Side-chain replacements in a minibinder against a DUF1902 protein

The starting design is a helical minibinder of 90 residues that rests its first two helices against a DUF1902 domain-containing protein from Rhodanobacteraceae. All structures here are computed, and their consequences for binding are estimates that no experiment has tested.

Target sequence: MRFVVSVEEGAVGWRVREGATGLAEGLTLAKAIKRARQLGSEHHERTGLAVTVELVIPEKSLLLAQHPHRSLEAAATA

Starting binder sequence: SDEGLPPEEREENRRRRDEAKGRHHIRILIRIQEKLIARAPEEVTELAARAWEVVMQPEKVEEGIATLFRDYGISAEEVLAEVAAEEAAL

Binder helix 1 lies along the target's strands. Its Ile26, Leu29 and Ile30 cover a hydrophobic surface that includes target Trp14, Ile57 and Leu62, and its Gln33 hydrogen bonds to the backbone of target Leu63. Salt bridges join binder Arg23 to target Glu9, and binder Glu34 and the more distant Glu86 to target Lys60. Binder helix 2 presents Trp52, Val55 and Met56 to the target helix that carries Ile33 and Arg37. Each round makes one replacement in the best design so far, the incumbent.

1. Binder Ala48, which touches target Leu63 from helix 2, goes to Phe. The predicted outcome for engagement of the target is essentially no change, so Ala stays. The ring keeps target Leu63 and reaches Ala65 and Gln66, while binder Met56 loses target Lys34. There seems to be room for a large side chain here, but little reward for filling it.

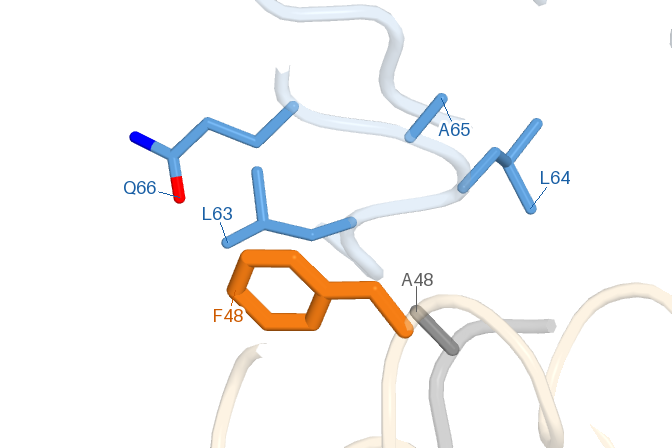
Ala48 to Phe beside target Leu63, Leu64, Ala65 and Gln66, with the old side chain gray, the new one orange and target residues blue. Dashes in these pictures mark polar contacts in a single prediction; the description keeps to bonds found in a majority of the models.

2. Binder Val55, in helix 2 against target Leu29 and Ile33, goes to Leu. With this replacement, the binder is predicted to hold the target far more tightly, and the variant becomes the incumbent. The leucine itself touches only target Ile33, but binder Ala51 now meets target Leu62 and binder Met56 also reaches Ile33. Leucine is longer than valine and better suited to a helix, so the gain may come from better seating of helix 2 as a whole.

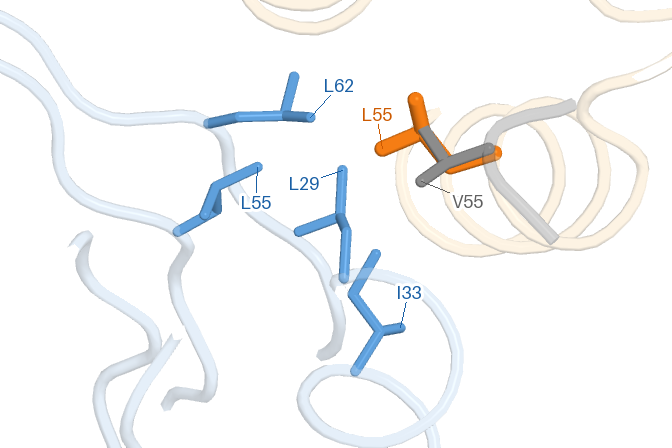
Binder Val55 to Leu among target Leu29, Ile33, Leu55 and Leu62.

3. Binder Ile26, in helix 1 against target Trp14, Leu55 and Ile57, goes to Val. The calculation places the variant below the incumbent, and Ile is kept. Valine holds target Leu55 and Ile57 but no longer reaches Trp14, and added contact between binder Arg23 and target Glu9 does not compensate. The extra carbon of isoleucine probably fills space beside the indole ring.

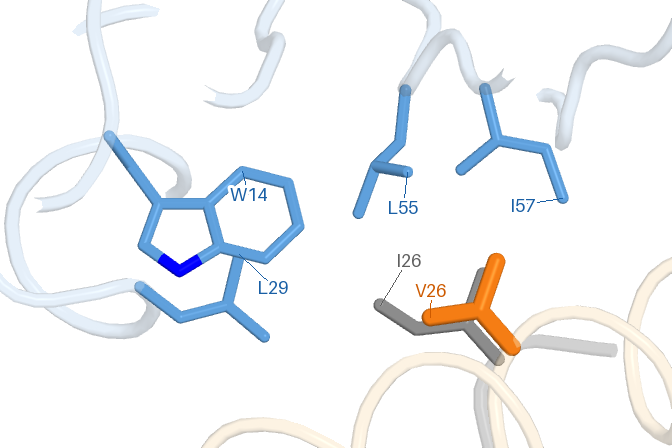
Ile26 to Val with target Trp14, Leu29, Leu55 and Ile57.

4. Binder Ile30, which sits in helix 1 among target Ile57, Lys60, Ser61 and Leu62, goes to Arg. With Arg installed, the design is expected to be a far inferior binder, so Ile stays. The model finds no reliable placement for this variant, leaving no new contacts to interpret. A long cationic side chain is presumably a poor match for a largely nonpolar site bordered by a lysine.

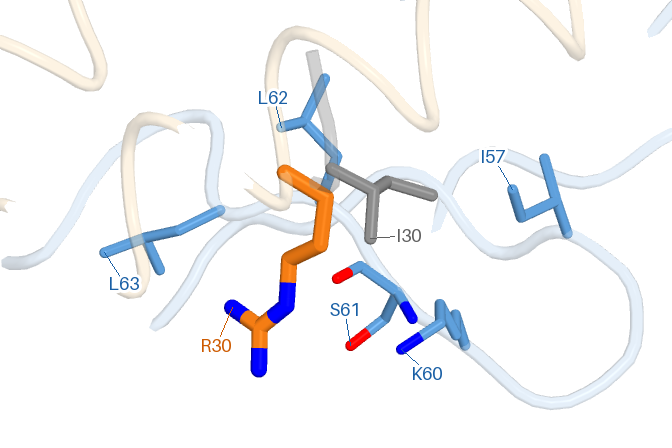
Ile30 to Arg with target Ile57, Lys60, Ser61, Leu62 and Leu63.

5. Binder Leu55, resting on target Ile33, goes to Arg. This replacement is expected to lower affinity sharply, and Leu is retained. Again the bound arrangement is too uncertain to read. The likely difficulty is that a guanidinium group would have to shed water in a hydrophobic site that accommodates valine and prefers leucine.

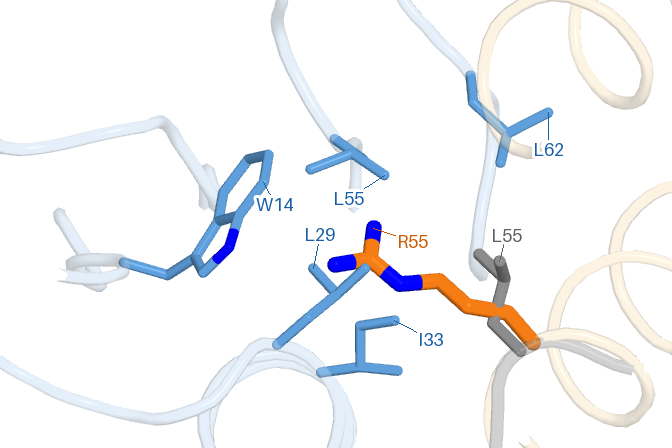
Binder Leu55 to Arg, overlaid on the earlier design's pose, with target Trp14, Leu29, Ile33, Leu55 and Leu62.

6. Binder Arg31, in helix 1 near the like charge of target Lys60, goes to Glu. Compared with the incumbent, the variant ranks about equally for predicted binding and is not carried forward. The charge reversal removes a possible repulsion, but the glutamate forms no lasting contact with the target. Water probably screens charges at this position well enough that their sign matters little.

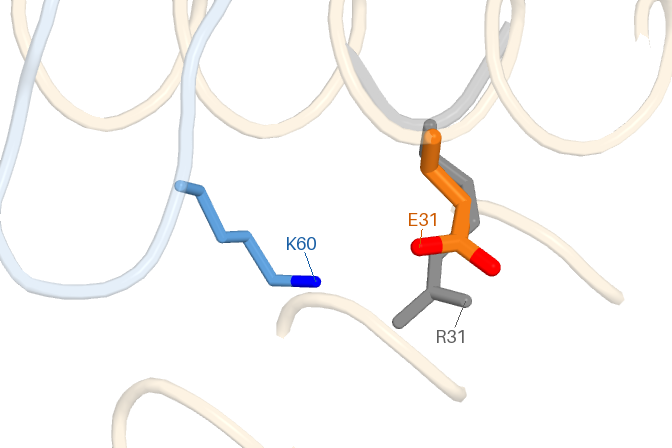
Arg31 to Glu near target Lys60.

7. Binder Glu19 in helix 1 goes to Met; the glutamate has no persistent partner in the incumbent, though it lies near target Glu9 in the starting design. The computed outcome for binding is an improvement, and Met19 joins the incumbent. Methionine lies against target Glu9, Gly13 and Trp14. Further along, binder Gln33 gains a hydrogen bond to the backbone of target Ser61 and gives up its packing against Leu63. Either the new contacts or the removal of an acid near target Glu9 could explain the gain, and this round alone cannot separate them.

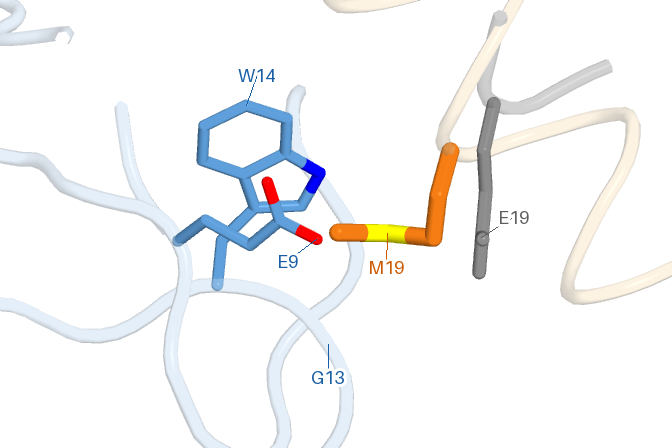
Glu19 to Met with target Glu9, Gly13 and Trp14.

8. Binder Trp52, whose ring extends from helix 2 over target Ile33 and Arg37, goes to Ser. In the model the binder appears to grip the target more tightly, and this variant becomes the incumbent. Serine stays in contact with target Arg37 and hydrogen bonds both to it and to the backbone of target Leu64. Binder Gln33 returns to its earlier contacts, while binder Met19 loses target Gly13 and binder Ile26 loses target Leu29. A small hydroxyl side chain may let the helix settle near the target backbone in a way the bulky indole does not.

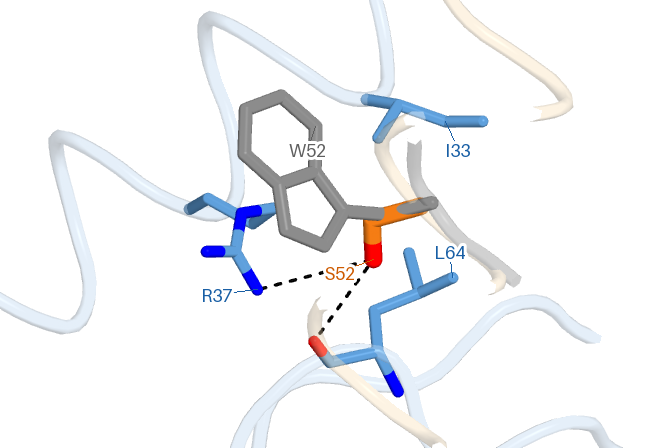
Trp52 to Ser with target Ile33, Arg37 and Leu64.

9. Binder Ala66, in helix 3 and without a regular partner on the target, goes to Glu. The prediction puts the variant level with the incumbent, which stands. Glutamate makes no contact either, and its charge is probably too remote to affect the interface.

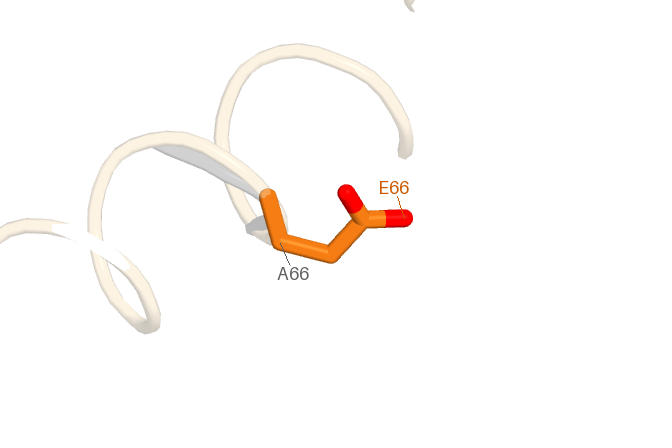
Ala66 to Glu, with no target residue close enough to draw.

10. Binder Ser75, a loop residue clear of the target, goes to Asp. With Asp in place, the design is predicted to be an equivalent binder, so Ser stays. The aspartate also remains off the interface. Elsewhere binder Ile26 regains target Leu29 and binder Ser52 loses its hydrogen bond to target Arg37, distant shifts that may simply reflect marginal contacts varying between models.

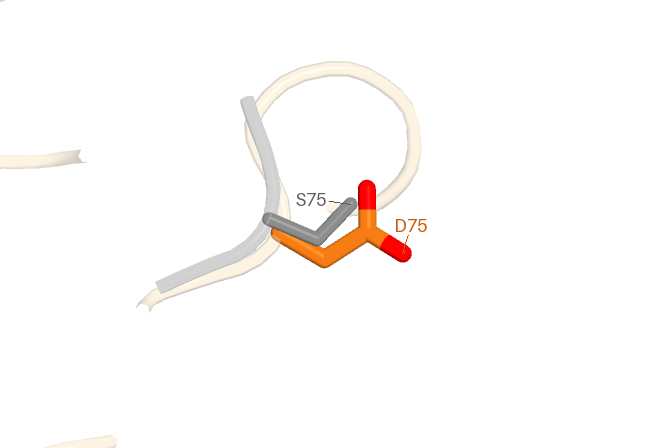
Ser75 to Asp, with no target residue near enough to show.

11. Binder Met56, which stretches from helix 2 across target Ala30, Ile33 and Lys34, goes to Ile. The replacement is expected to reduce affinity greatly, and Met is kept. Isoleucine touches target Lys34 and Arg37 but leaves Ala30 and Ile33. Helix 1 is affected too: binder Ile30 loses target Lys60 and Ser61, and binder Gln33 loses its packing against target Leu63, although other contacts appear elsewhere. A side chain branched next to the backbone plausibly fits badly here and shifts the whole binder.

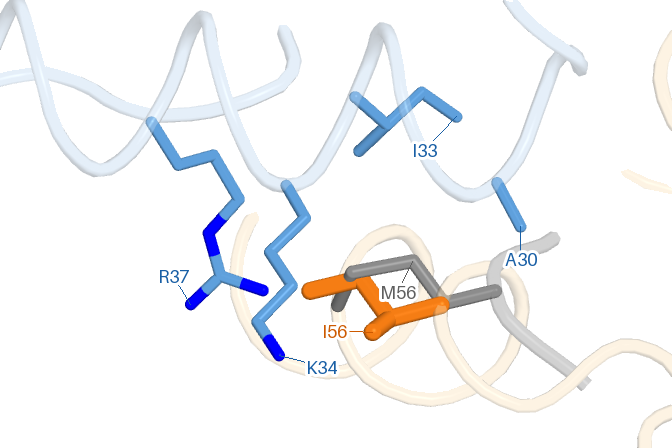
Met56 to Ile with target Ala30, Ile33, Lys34 and Arg37.

12. Binder Met56, still across target Ala30, Ile33 and Lys34, goes to Glu. Set against the incumbent, this variant ranks about the same for modelled binding, and Met remains. Glutamate keeps target Ile33 and Lys34 and forms a salt bridge with Arg37, which loses its hydrogen bond to binder Ser52. Met and Glu are both flexible and unbranched at the beta carbon, unlike Ile, suggesting that shape matters more here than hydrophobicity.

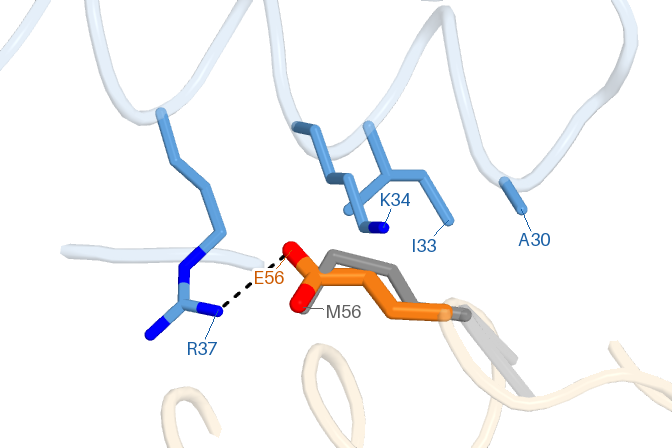
Met56 to Glu with target Ala30, Ile33, Lys34 and Arg37.

13. Binder Thr45, which only grazes target Gln66 from helix 2, goes to Gln. The predicted effect on engagement of the target is negligible, so Thr stays. The longer side chain makes fuller contact with target Gln66, and binder Ile26 picks up target Leu29. Contact between polar groups at the rim probably offers little that water does not already provide.

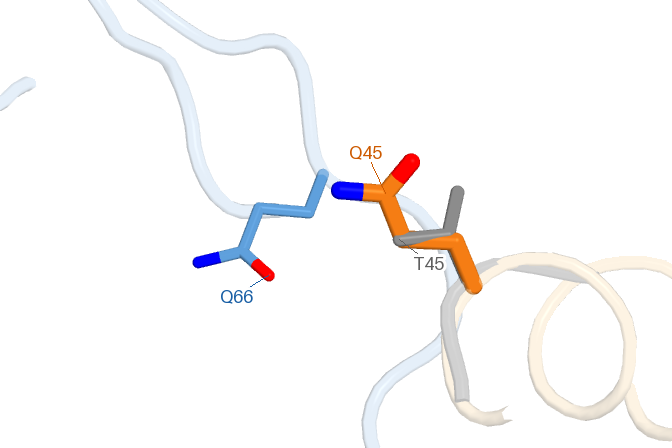
Thr45 to Gln beside target Gln66.

14. Binder Met19, lying against target Glu9 and Trp14, goes to Lys. With lysine, the modelled binder appears to hold on just as tightly, and the incumbent is unchanged. Lysine forms a salt bridge with target Glu9 but leaves Trp14, and the hydrogen bond from binder Ser52 to target Arg37 drops out. The ion pair may offset the lost packing, or both residues may serve mainly by not being acidic.

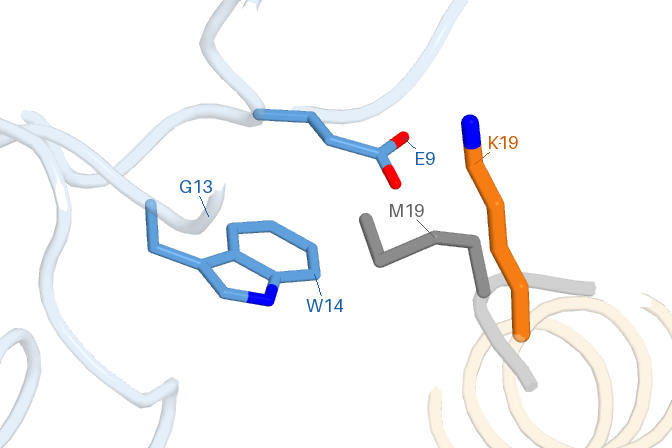
Met19 to Lys with target Glu9, Gly13 and Trp14.

15. Binder Ala48, now touching target Leu63 and Leu64, goes to Lys. With Lys installed, the design is predicted to be a much poorer binder, and Ala is retained. Lysine keeps target Leu63 and hydrogen bonds to Gln66, but loses Leu64. Although contacts appear earlier in helix 1, binder Gln33 comes away from target Leu62 and Leu63, losing its backbone hydrogen bond. Since Phe is tolerated in round 1, size alone is an unlikely cause; accommodating a charge beside these leucines may pull the binder off the strand.

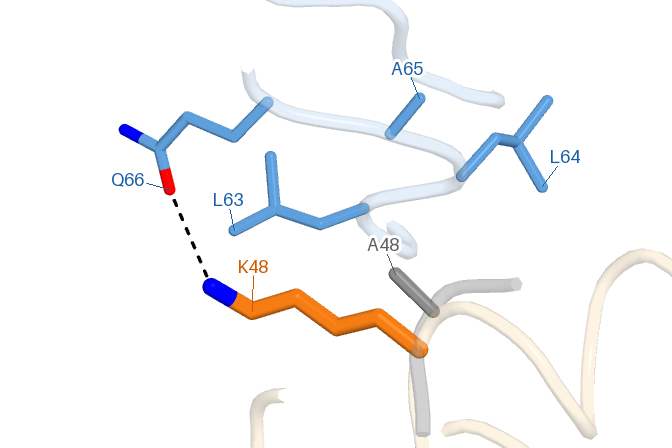
Ala48 to Lys with target Leu63, Leu64, Ala65 and Gln66.

16. Binder Met19, in contact with target Glu9 and Trp14, goes to Gln. This replacement is expected to leave affinity about intact, and Met stays. Glutamine merely brushes target Glu9, and binder Ser52 again loses its hydrogen bond to target Arg37. With Met, Lys and Gln all comparable, the gain in round 7 most likely comes from removing the negative charge, with contact to target Trp14 adding little.

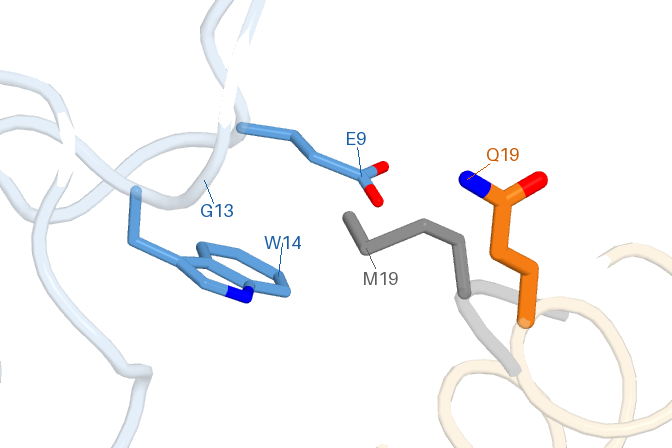
Met19 to Gln with target Glu9, Gly13 and Trp14.

17. Binder Ala48, against target Leu63 and Leu64, goes to Met. The variant ranks level with the incumbent for computed binding and is not adopted. Methionine keeps both leucines and extends to target Ala65 and Gln66, while the hydrogen bond between binder Ser52 and target Arg37 is lost. It is about as long as lysine yet leaves binder Gln33 undisturbed, which supports charge as the problem in round 15.

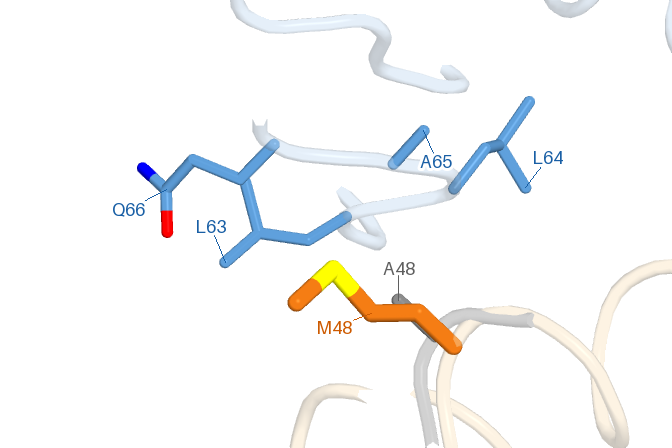
Ala48 to Met with target Leu63, Leu64, Ala65 and Gln66.

The best design overall is the incumbent from round 8, carrying Val55 to Leu, Glu19 to Met and Trp52 to Ser. It ranks far above the start for predicted binding, and its interface is modelled with confidence.

Final binder sequence: SDEGLPPEEREENRRRRDMAKGRHHIRILIRIQEKLIARAPEEVTELAARASEVLMQPEKVEEGIATLFRDYGISAEEVLAEVAAEEAAL

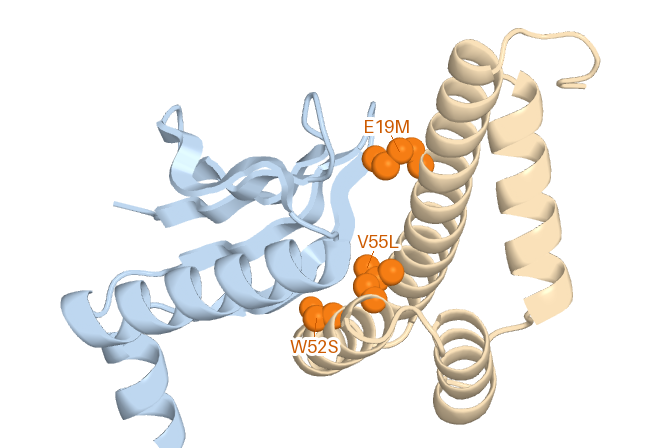
The whole final complex, with the target pale blue, the binder pale orange and the side chains that differ from the start as orange spheres.

Along the target's strands, the predictions favor a hydrophobic face on binder helix 1, with Ile26 long enough to reach target Trp14 and Ile30 lying against target Ile57 and Leu62. Around it sit the hydrogen bond from binder Gln33 to the backbone of target Leu63 and the salt bridges from binder Arg23 and Glu34 to target Glu9 and Lys60, though no round tests these directly. Binder position 19 accepts Met, Lys or Gln, and is better without an acid near target Glu9.

On binder helix 2, the predictions favor Leu at 55 against target Ile33, and a flexible side chain such as Met or Glu at 56. At 52 they prefer Ser to Trp; the serine reaches the backbone of target Leu64, and its hydrogen bond to target Arg37 seems dispensable. Binder position 48 takes nonpolar residues, small or large. The changes they disfavor in the binder are positive charge at 30, 48 or 55, beta branching at 56 and a shorter side chain at 26, while extra rim contacts and charges far from the interface bring no predicted benefit.